Biochemist: An aspartate set among leucines on a helix marks this site. The target is a STAS domain-containing protein from Micromonosporaceae, and the binder is a nanobody, numbered sequentially along its chain.

Target: MTATLAVGATLTRADIPALCADLALLLRDHPARVVVIDVAVARPDVVTAEAVARLRLTARRHGSRLVVTGAGPDLVGLLNLLGLGPGDP

Starting nanobody: QVQLQESGGGLVQAGGSLRLSCAASGSDFSKKSFGWYRQAPGKEREFVAGINSNDFALYADSVKGRFTISRDNAKNTVYLQMNSLKPEDTAVYYCAVGELGATLSLLASGSGIAYWGQGTQVTVSS

Co-folded model of the target and the binder:
């Protein structure tokens, strides 16, 4: 099974805890080696960066690796600038 | 009570694409989880993809990278974009909505389904 999350353009900071809880529940029931986060339509802003970083930590706690796809240069740069994780695509 | 109506099936050559739609009636579409399932002749129905209210999607390994599930809350519709189709994708495809509180994990196991659609035939010729 392959789990993905499509991060939308309307994500708010208040949504992030629920996303992390959903991911934790999914991985507890269906352990996966890899989780994919597609950010192609997400805003390249600090809220999206926080979501990616917190989802990555959640995946790590459950033994999974988070892969980000669709990140443009602005979001990659923001993640690196904020020190929230490796600069992945 | 929810009613589900699939559309978009048909005959397509291998390597081609189809987009299935699942129109859902009833209230609270944006709060519900949905799944796509398929049943080939002589086989058990199998999970293809599911999507929850937070846009998490779960895919069977046989379709990952080729199929994409999505939802449009304004149109109360769930979609399955199917690319790079293979003859082994030939099946009747069913949309389903999860029971209240059903997780993607439960839907992937074939459980927690409240309602099924009627199905739409997809045939992929070699």
């Amino acid at each position: 099974m392959t789990a993905t999350l499509a991060v939308g353009a309307t994500l708010t900071r208040a949504d992030i805890p629920a996303l992390c809880a959903d991911l934790a529940l999914l991985l507890r029931d269906h352990p996966a080696r890899v989780v994919v986060i597609d950010v192609a339509v997400a805003r390249p802003d600090v809220v999206t960066a926080e979501a990616v970083a917190r989802l990555r930590l959640t995946a790590r706690r459950h033994g999974s690796r988070l892969v980000v796809t669709g990140a443009g240069p602005d979001l990659v740069g923001l993640l690196n600038l904020l020190g929230l994780g490796p600069g992945d695509p | 009570q929810v009613q589900l109506q699939e559309s978009g099936g048909g005959l397509v050559q291998a390597g081609g694409s189809l987009r299935l739609s699942c129109a859902a009636s009833g209230s609270d579409f944006s709060k519900k989880s949905f799944g796509w399932y398929r049943q080939a002749p002589g086989k058990e129905r199998e999970f293809v993809a599911g999507i929850n209210s937070n846009d998490f999607a779960l895919y069977a390994d046989s379709v990952k990278g080729r199929f994409t599930i999505s939802r449009d809350n304004a149109k109360n519709t769930v979609y399955l974009q199917m690319n790079s189709l293979k003859p082994e994708d030939t099946a009747v495809y069913y949309c389903a909505v999860g029971e209240l509180g059903a997780t993607l994990s439960l839907l992937a196991s074939g459980s927690g389904i409240a309602y099924w659609g009627q199905g739409t035939q997809v045939t992929v010729s070699s």

Structural biologist: That aspartate is the target's Asp22, and the nanobody's CDR2 lies between its helix and the target's first strand. Every structure and effect on binding here comes from computation, not experiment.

Biochemist: I'll name mutations on the nanobody, and their contacts on the target. Leu58 in CDR2 rests on Met1 and Leu26, and Ser105 in CDR3 on Asp29. Does Leu58Trp+Ser105Asp compromise recognition?

Structural biologist: Yes, severely, in the prediction. No reliable pose emerges. Tryptophan may be too bulky, or aspartate may repel Asp29.

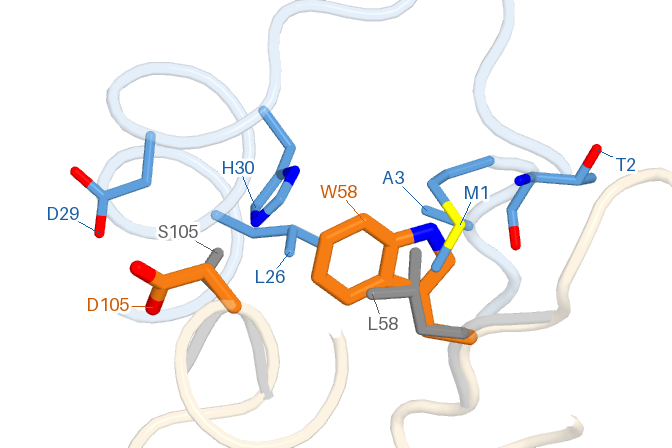
Leu58Trp+Ser105Asp overlaid on the parent pose near Met1, Leu26 and Asp29, with old side chains gray, new ones orange and target residues blue. Each close-up shows one of several predicted models, with close polar atoms joined by dashes; the text goes by what most predictions agree on, which may be fewer bonds.

Biochemist: Leu104 in CDR3 grazes Leu26, which Leu58 also contacts. Would swapping in Leu58Phe+Leu104Glu be an upgrade?

Structural biologist: No, a steep predicted downgrade, with the binder's placement uncertain. A charge beside the greasy Leu26 could be costly, but the mutations aren't separated here.

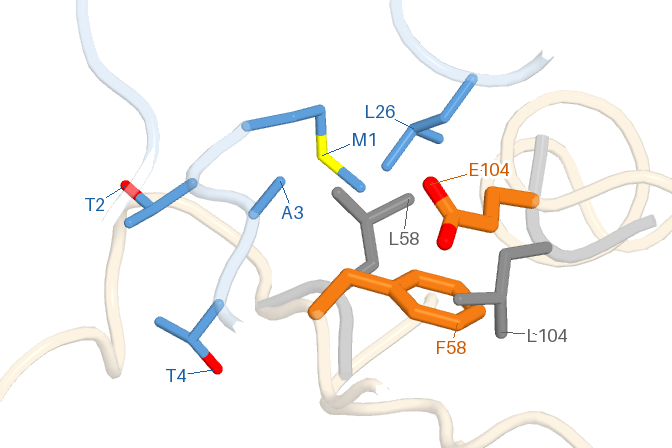
Leu58Phe+Leu104Glu overlaid on the parent pose near Met1 and Leu26.

Biochemist: Asn54 in CDR2 lies against Leu19 and hydrogen-bonds to Asp22. Is Asn54Lys+Leu58Gln worth adopting?

Structural biologist: No, computed binding declines sharply, and the model settles on no pose. Polar glutamine may suit Leu26 poorly, though either mutation could contribute.

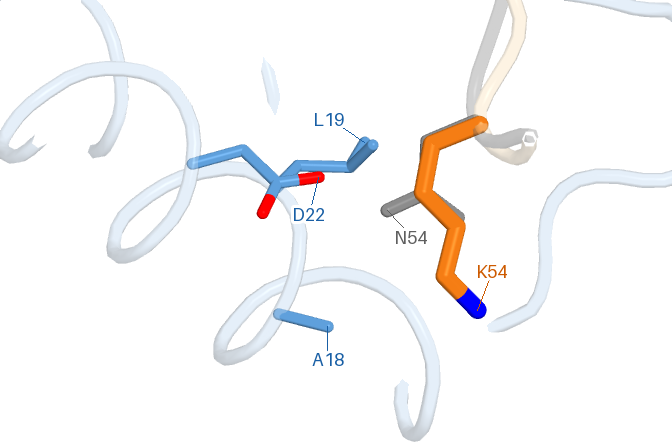
Asn54Lys overlaid on the parent pose near Ala18, Leu19 and Asp22.

Biochemist: In CDR2, Asp55 brushes Thr4, Leu5 and Ala6, while Phe56 nestles against Leu5, Leu19, Asp22 and Leu23. Keep Asp55Glu+Phe56Pro or drop it?

Structural biologist: Drop it; predicted binding suffers badly, leaving no trustworthy pose. Proline removes the aromatic ring and constrains the backbone, probably the more disruptive change.

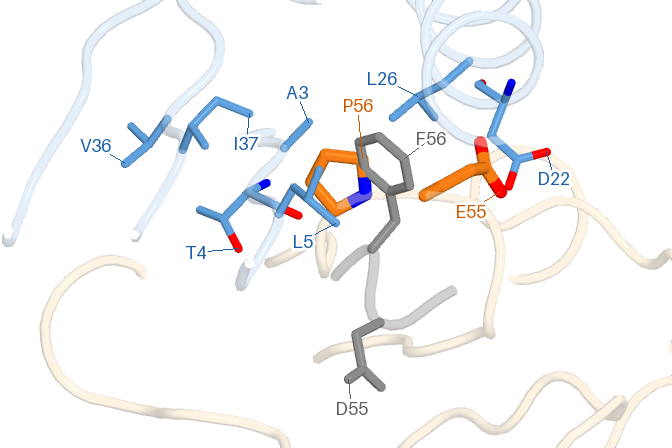
Asp55Glu+Phe56Pro overlaid on the parent pose near Thr4, Leu5 and Asp22.

Biochemist: Asn52 in CDR2 only skims Asp22, as Thr103 in CDR3 does Leu25. Does Asn52Thr+Thr103Asn compromise recognition?

Structural biologist: No, modelled recognition improves greatly, and this becomes the parent sequence. Thr52 still skims Asp22, and Asn103 skims Asp22 and Leu25, which explains little. But the pose shifts: Asn54 now hydrogen-bonds to Asp15, and Asp55 pairs backbones with Gly8, while Ala57 loses its backbone bond to Thr4. CDR2 seems to find a better register along the strand.

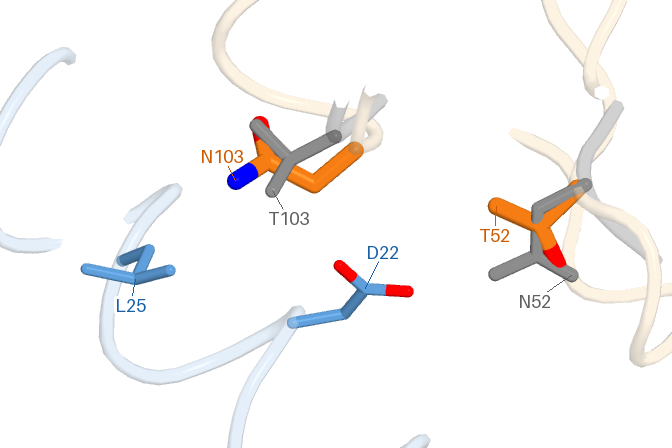
Asn52Thr+Thr103Asn near Asp22 and Leu25, with the old binder overlaid on the new pose.

Biochemist: Glu99 in CDR3 has no lasting contact with the target. Would Glu99Ala be an upgrade?

Structural biologist: No, a major predicted downgrade, without a dependable pose. Contacts don't explain it; perhaps Glu99 supports the loop's shape.

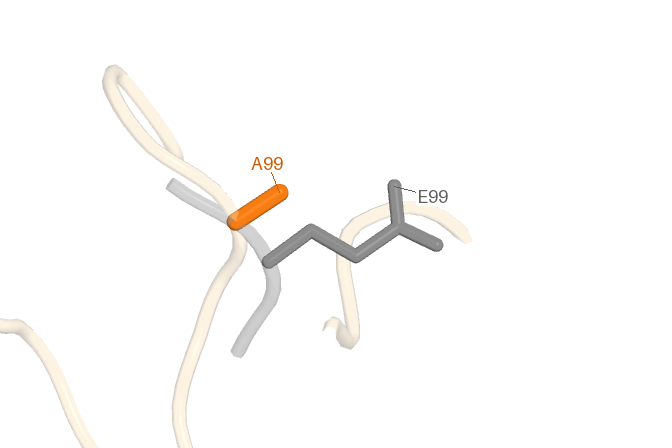
Glu99Ala, with no target residue close enough to draw.

Biochemist: Leu58 now sits on Leu5 and Leu26, and neighboring Tyr59 leans on Thr4 and pairs with its backbone. Is Leu58Glu+Tyr59Thr worth adopting?

Structural biologist: No, expected binding plunges and the docking becomes uncertain. Charge between leucines and the missing tyrosine ring are both plausible causes.

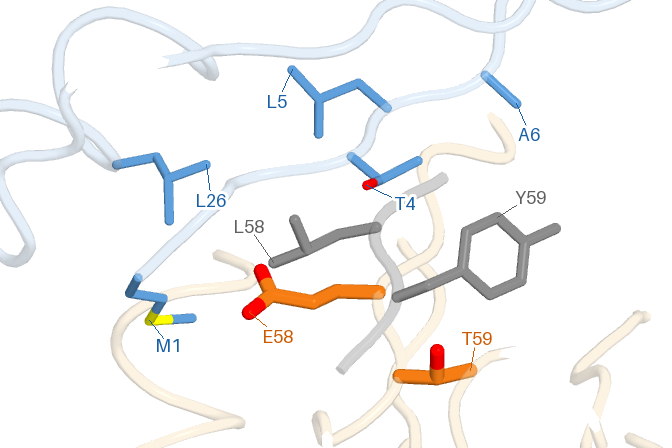
Leu58Glu+Tyr59Thr near Thr4, Leu5 and Leu26.

Biochemist: Asn54 touches and hydrogen-bonds to Asp15, and Ala108 in CDR3 just reaches His30. Keep Asn54Gly+Ala108Leu or drop it?

Structural biologist: Drop it; predicted binding suffers, though moderately. Leu108 settles against His30, but Gly54 holds no steady contact and Ser105 loses its backbone bond to His30. Those losses apparently outweigh the added packing.

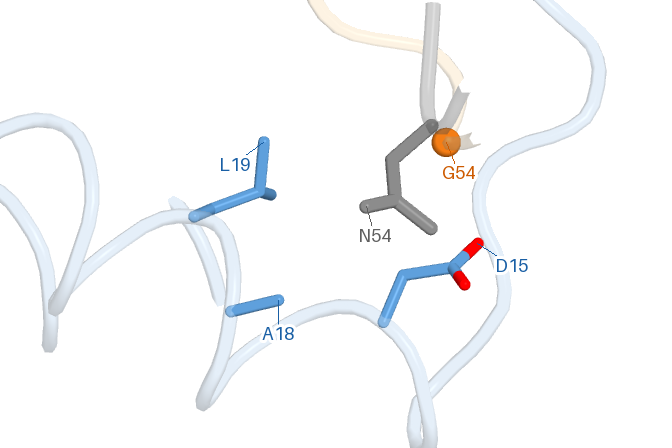
Asn54Gly near Asp15, Ala18 and Leu19.

Biochemist: Tyr59 holds Thr4, and Ser105 touches Leu26 and hydrogen-bonds to Asp29 and His30. Does Tyr59Asp+Ser105His compromise recognition?

Structural biologist: Yes, drastically, by the computation, and no clear pose survives. Aspartate may cover Thr4 poorly, or histidine may crowd the helix end.

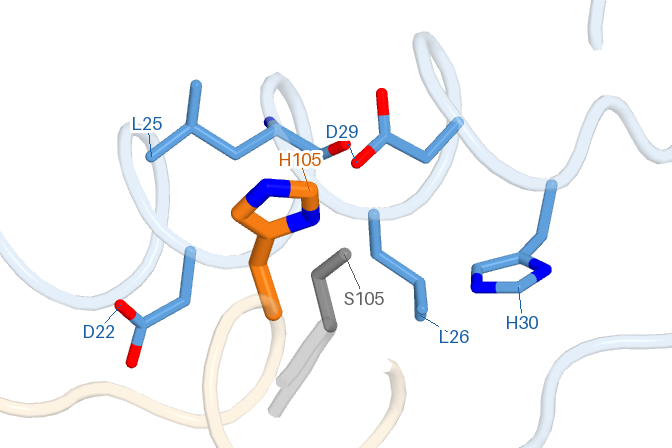
Ser105His near Leu26, Asp29 and His30.

Biochemist: Suppose Tyr59His alone changes that residue on Thr4. An upgrade?

Structural biologist: No, a large predicted downgrade. His59 merely grazes Thr2 and Thr4, without the backbone bond. The larger tyrosine ring probably helps hold the strands together.

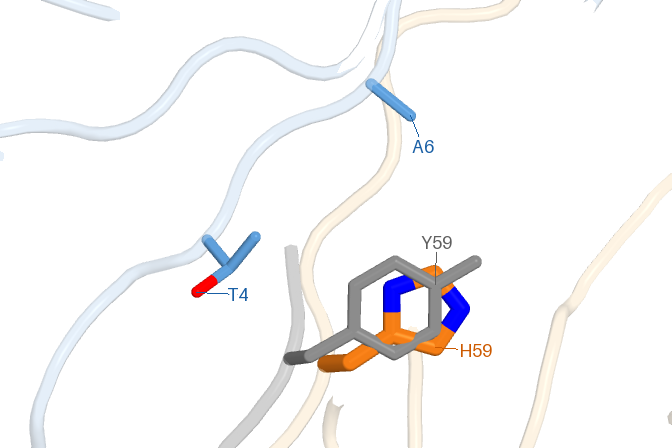
Tyr59His near Thr4 and Ala6.

Biochemist: Phe56 now contacts Leu5, Ala6, Val7, Leu19, Asp22 and Ile37, and Ser105 bonds to Asp29. Is Phe56Asn+Ser105Asp worth adopting?

Structural biologist: No, modelled binding falls steeply, with no convincing pose. The pair removes a ring from a largely hydrophobic pocket and puts acid beside acid; either could hurt.

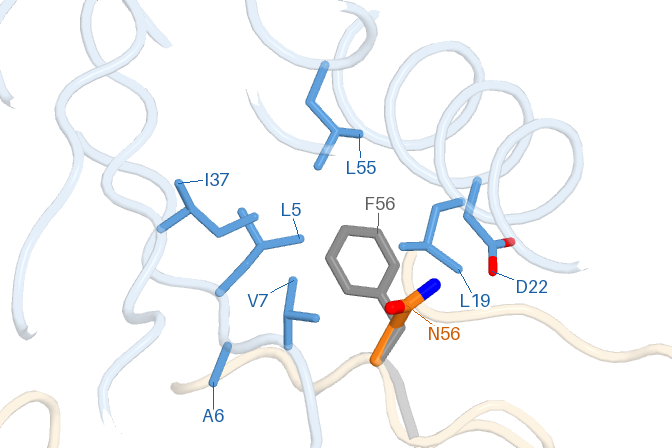
Phe56Asn overlaid on the parent pose near Leu5, Val7, Leu19 and Ile37.

Biochemist: Asn54 bonds to Asp15, and Ser109 in CDR3 lightly touches His30. Keep Asn54Lys+Ser109Asp or drop it?

Structural biologist: Keep it as the new parent sequence; predicted binding improves. Lys54 forms a salt bridge with Asp15 and reaches Leu19, while Asp109 hydrogen-bonds to His30, although Ser105 loses its own bond there. Either mutation may supply the gain.

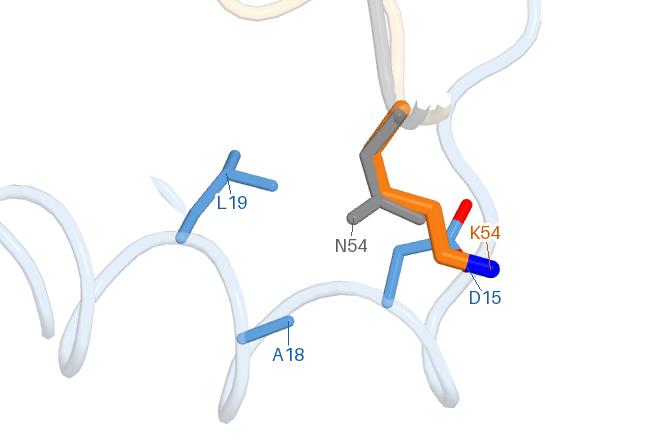
Asn54Lys near Asp15, Ala18 and Leu19.

Biochemist: Asp55 pairs backbones with Gly8 and hydrogen-bonds to Thr10, and Leu58 covers Leu5 and Leu26. Does Asp55Leu+Leu58Val compromise recognition?

Structural biologist: Yes, heavily, in the model. Leu55 only brushes Ala6 and Gly8, Val58 contacts Ala3 instead of the leucines, and Tyr59 loses its backbone bond to Thr4. The strand pairing seems to loosen at both ends.

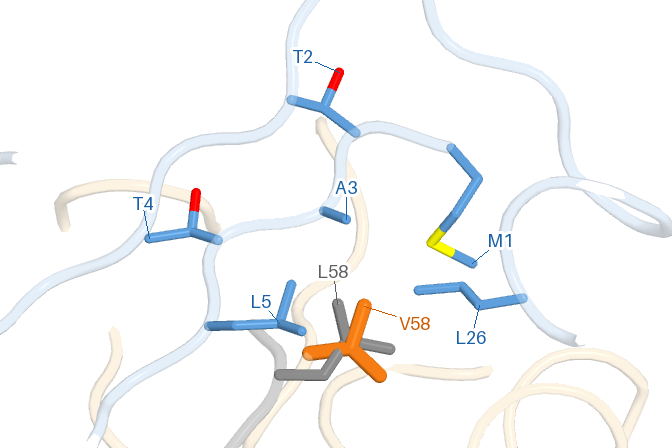
Leu58Val near Ala3, Leu5 and Leu26.

Biochemist: Suppose only Asp55Ile changes that residue beside Gly8 and Thr10. An upgrade?

Structural biologist: No, a severe computed downgrade. Ile55 just skims Ala6, the bonds to Gly8 and Thr10 vanish, and Tyr59 again unpairs from Thr4. As with leucine, a hydrophobic side chain seems ill suited to this target loop.

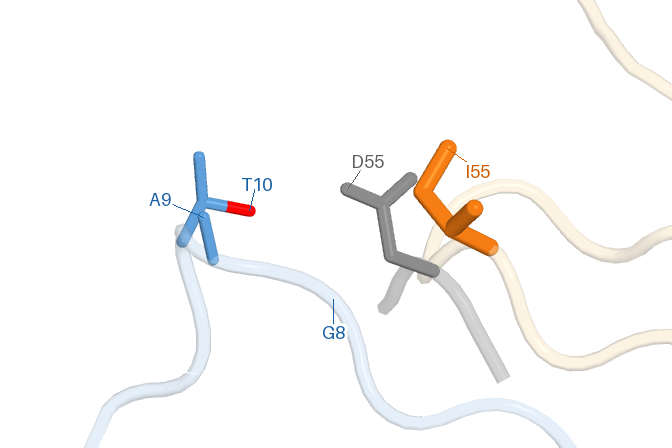
Asp55Ile near Gly8, Ala9 and Thr10.

Biochemist: With Leu58 on Leu5 and Leu26, is Leu58Phe alone worth adopting?

Structural biologist: Not especially; predicted binding barely changes, so leucine stays. Phe58 keeps both contacts and adds Ala3, so the patch apparently accepts either. That casts suspicion on Leu104Glu in the earlier pair, although the parent sequence and pose differed.

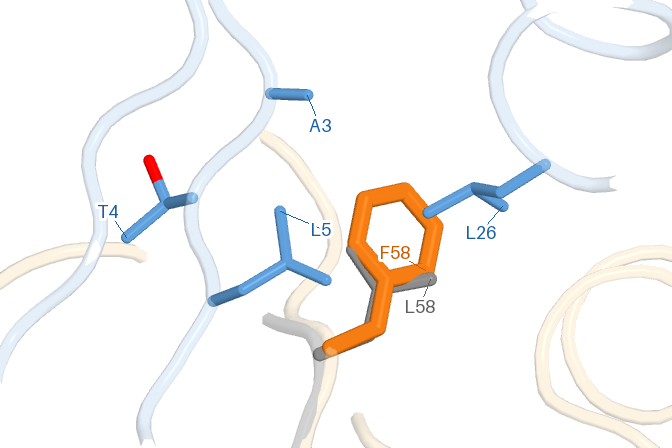
Leu58Phe near Ala3, Leu5 and Leu26.

Biochemist: Phe56 sits among Leu5, Val7, Leu19, Asp22 and Leu55. Keep Phe56Asn on its own or drop it?

Structural biologist: Drop it; expected binding suffers greatly. Asn56 touches Leu19 and hydrogen-bonds to Gly8's backbone, but the other pocket contacts disappear, as do Asp55's bonds to Gly8 and Thr10. A polar contact seems a poor substitute for filling the pocket.

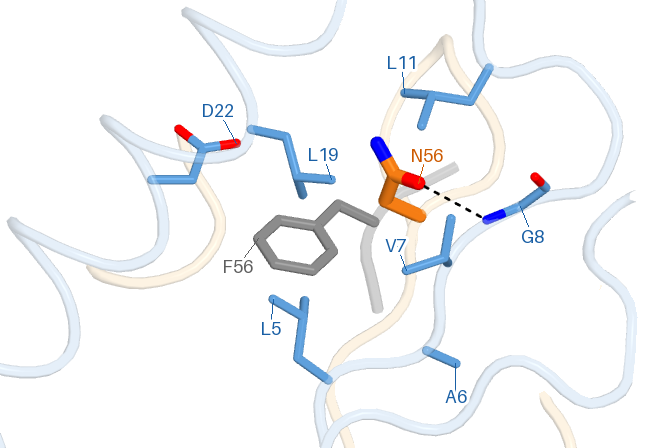
Phe56Asn near Leu5, Val7, Gly8 and Leu19.

Biochemist: Lys54 lies along Asp15 and Leu19, with a salt bridge to Asp15. Does Lys54Ile compromise recognition?

Structural biologist: No, predicted recognition improves, making this the parent sequence. Ile54 gives up the salt bridge but packs against Asp15, Ala18 and Leu19. Covering this helix face is probably worth more than a charge pair that competes with water.

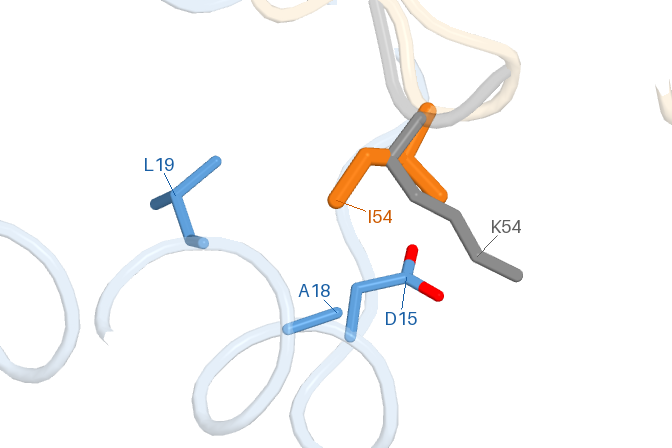
Lys54Ile near Asp15, Ala18 and Leu19.

Biochemist: Phe56 contacts Leu5, Val7, Leu19, Asp22 and Ile37, and Asn103 grazes Asp22 and Leu25. Would Phe56Tyr+Asn103Ser be an upgrade?

Structural biologist: No, a big modelled downgrade. Tyr56 hydrogen-bonds to Asp22 but leaves Val7 and Ile37, and Ile54 comes off Ala18 and Leu19. Ser103 keeps the same light contacts. The hydroxyl may pull the ring out of position.

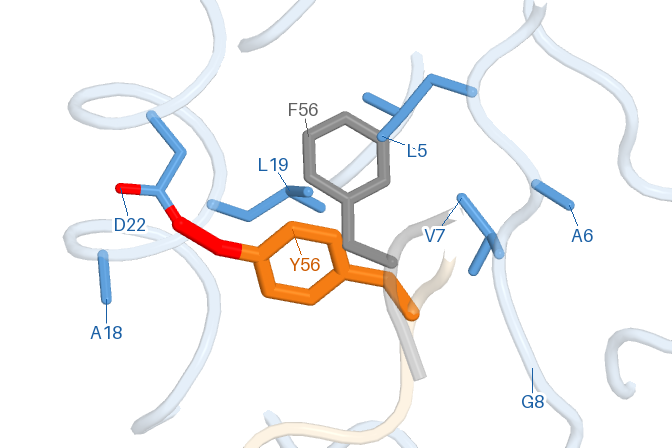
Phe56Tyr near Leu5, Val7, Leu19 and Asp22.

Biochemist: Ala57 in CDR2 pairs backbones with Ala6, and Asn103 skims the helix. Is Ala57Ser+Asn103Ser worth adopting?

Structural biologist: Not especially; computed binding hardly moves, and the parent sequence stands. Ser57 keeps the backbone bond, which needs no particular side chain, and Ser103 still skims Asp22 and Leu25. This points to tyrosine as the previous mutant's problem.

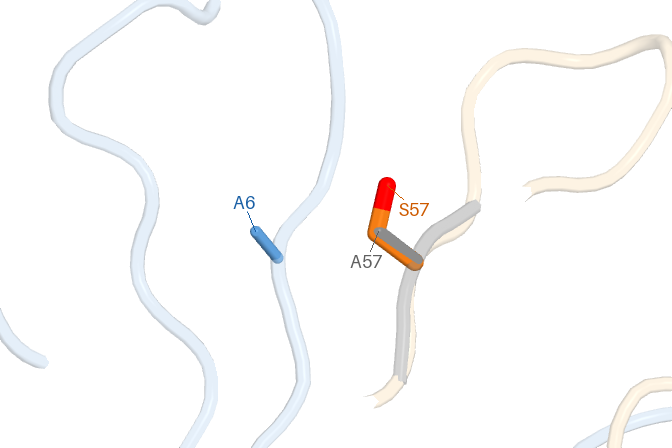
Ala57Ser near Ala6.

Biochemist: Which design is best overall?

Structural biologist: The one carrying Asn52Thr+Asn54Ile+Thr103Asn+Ser109Asp. It is predicted to bind far better than the start, with a confidently modelled interface.

Final nanobody: QVQLQESGGGLVQAGGSLRLSCAASGSDFSKKSFGWYRQAPGKEREFVAGITSIDFALYADSVKGRFTISRDNAKNTVYLQMNSLKPEDTAVYYCAVGELGANLSLLADGSGIAYWGQGTQVTVSS

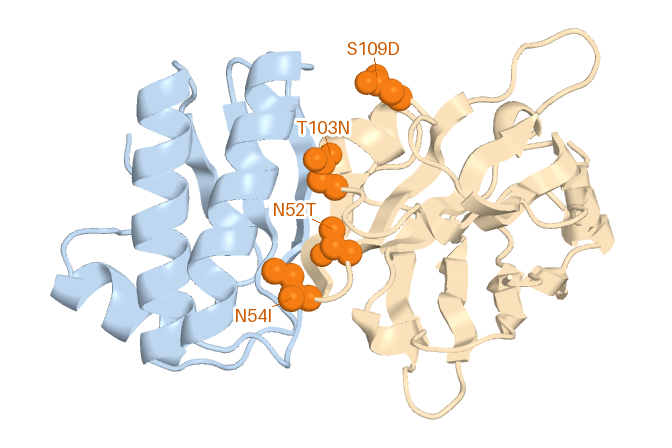
The final complex, with the target pale blue, the binder pale orange and side chains that differ from the start as orange spheres.

Biochemist: So what does this target want from a binder?

Structural biologist: The predictions favor a CDR2 that runs along the target's first strand, with Asp55, Ala57 and Tyr59 pairing backbones with Gly8, Ala6 and Thr4. Its hydrophobic side chains do the packing: isoleucine at 54 on Ala18 and Leu19, phenylalanine at 56 among Leu5, Val7, Leu19 and Ile37, and leucine or phenylalanine at 58 over Leu5 and Leu26.

At the helix end, they favor polar CDR3 residues, with Ser105 bonding to the target's Asp29 and Asp109 to His30, though neither is tested alone. Thr52 and Asn103 arrive together with the favored pose, and serine appears tolerated at 57 and 103.

They disfavor polar groups at 56, hydrophobic replacements for Asp55, smaller residues in place of Tyr59, and removing Glu99 despite its lack of steady contact. Polar residues at 58 and acids at 104 or 105 also look risky, though that evidence comes only from paired mutations.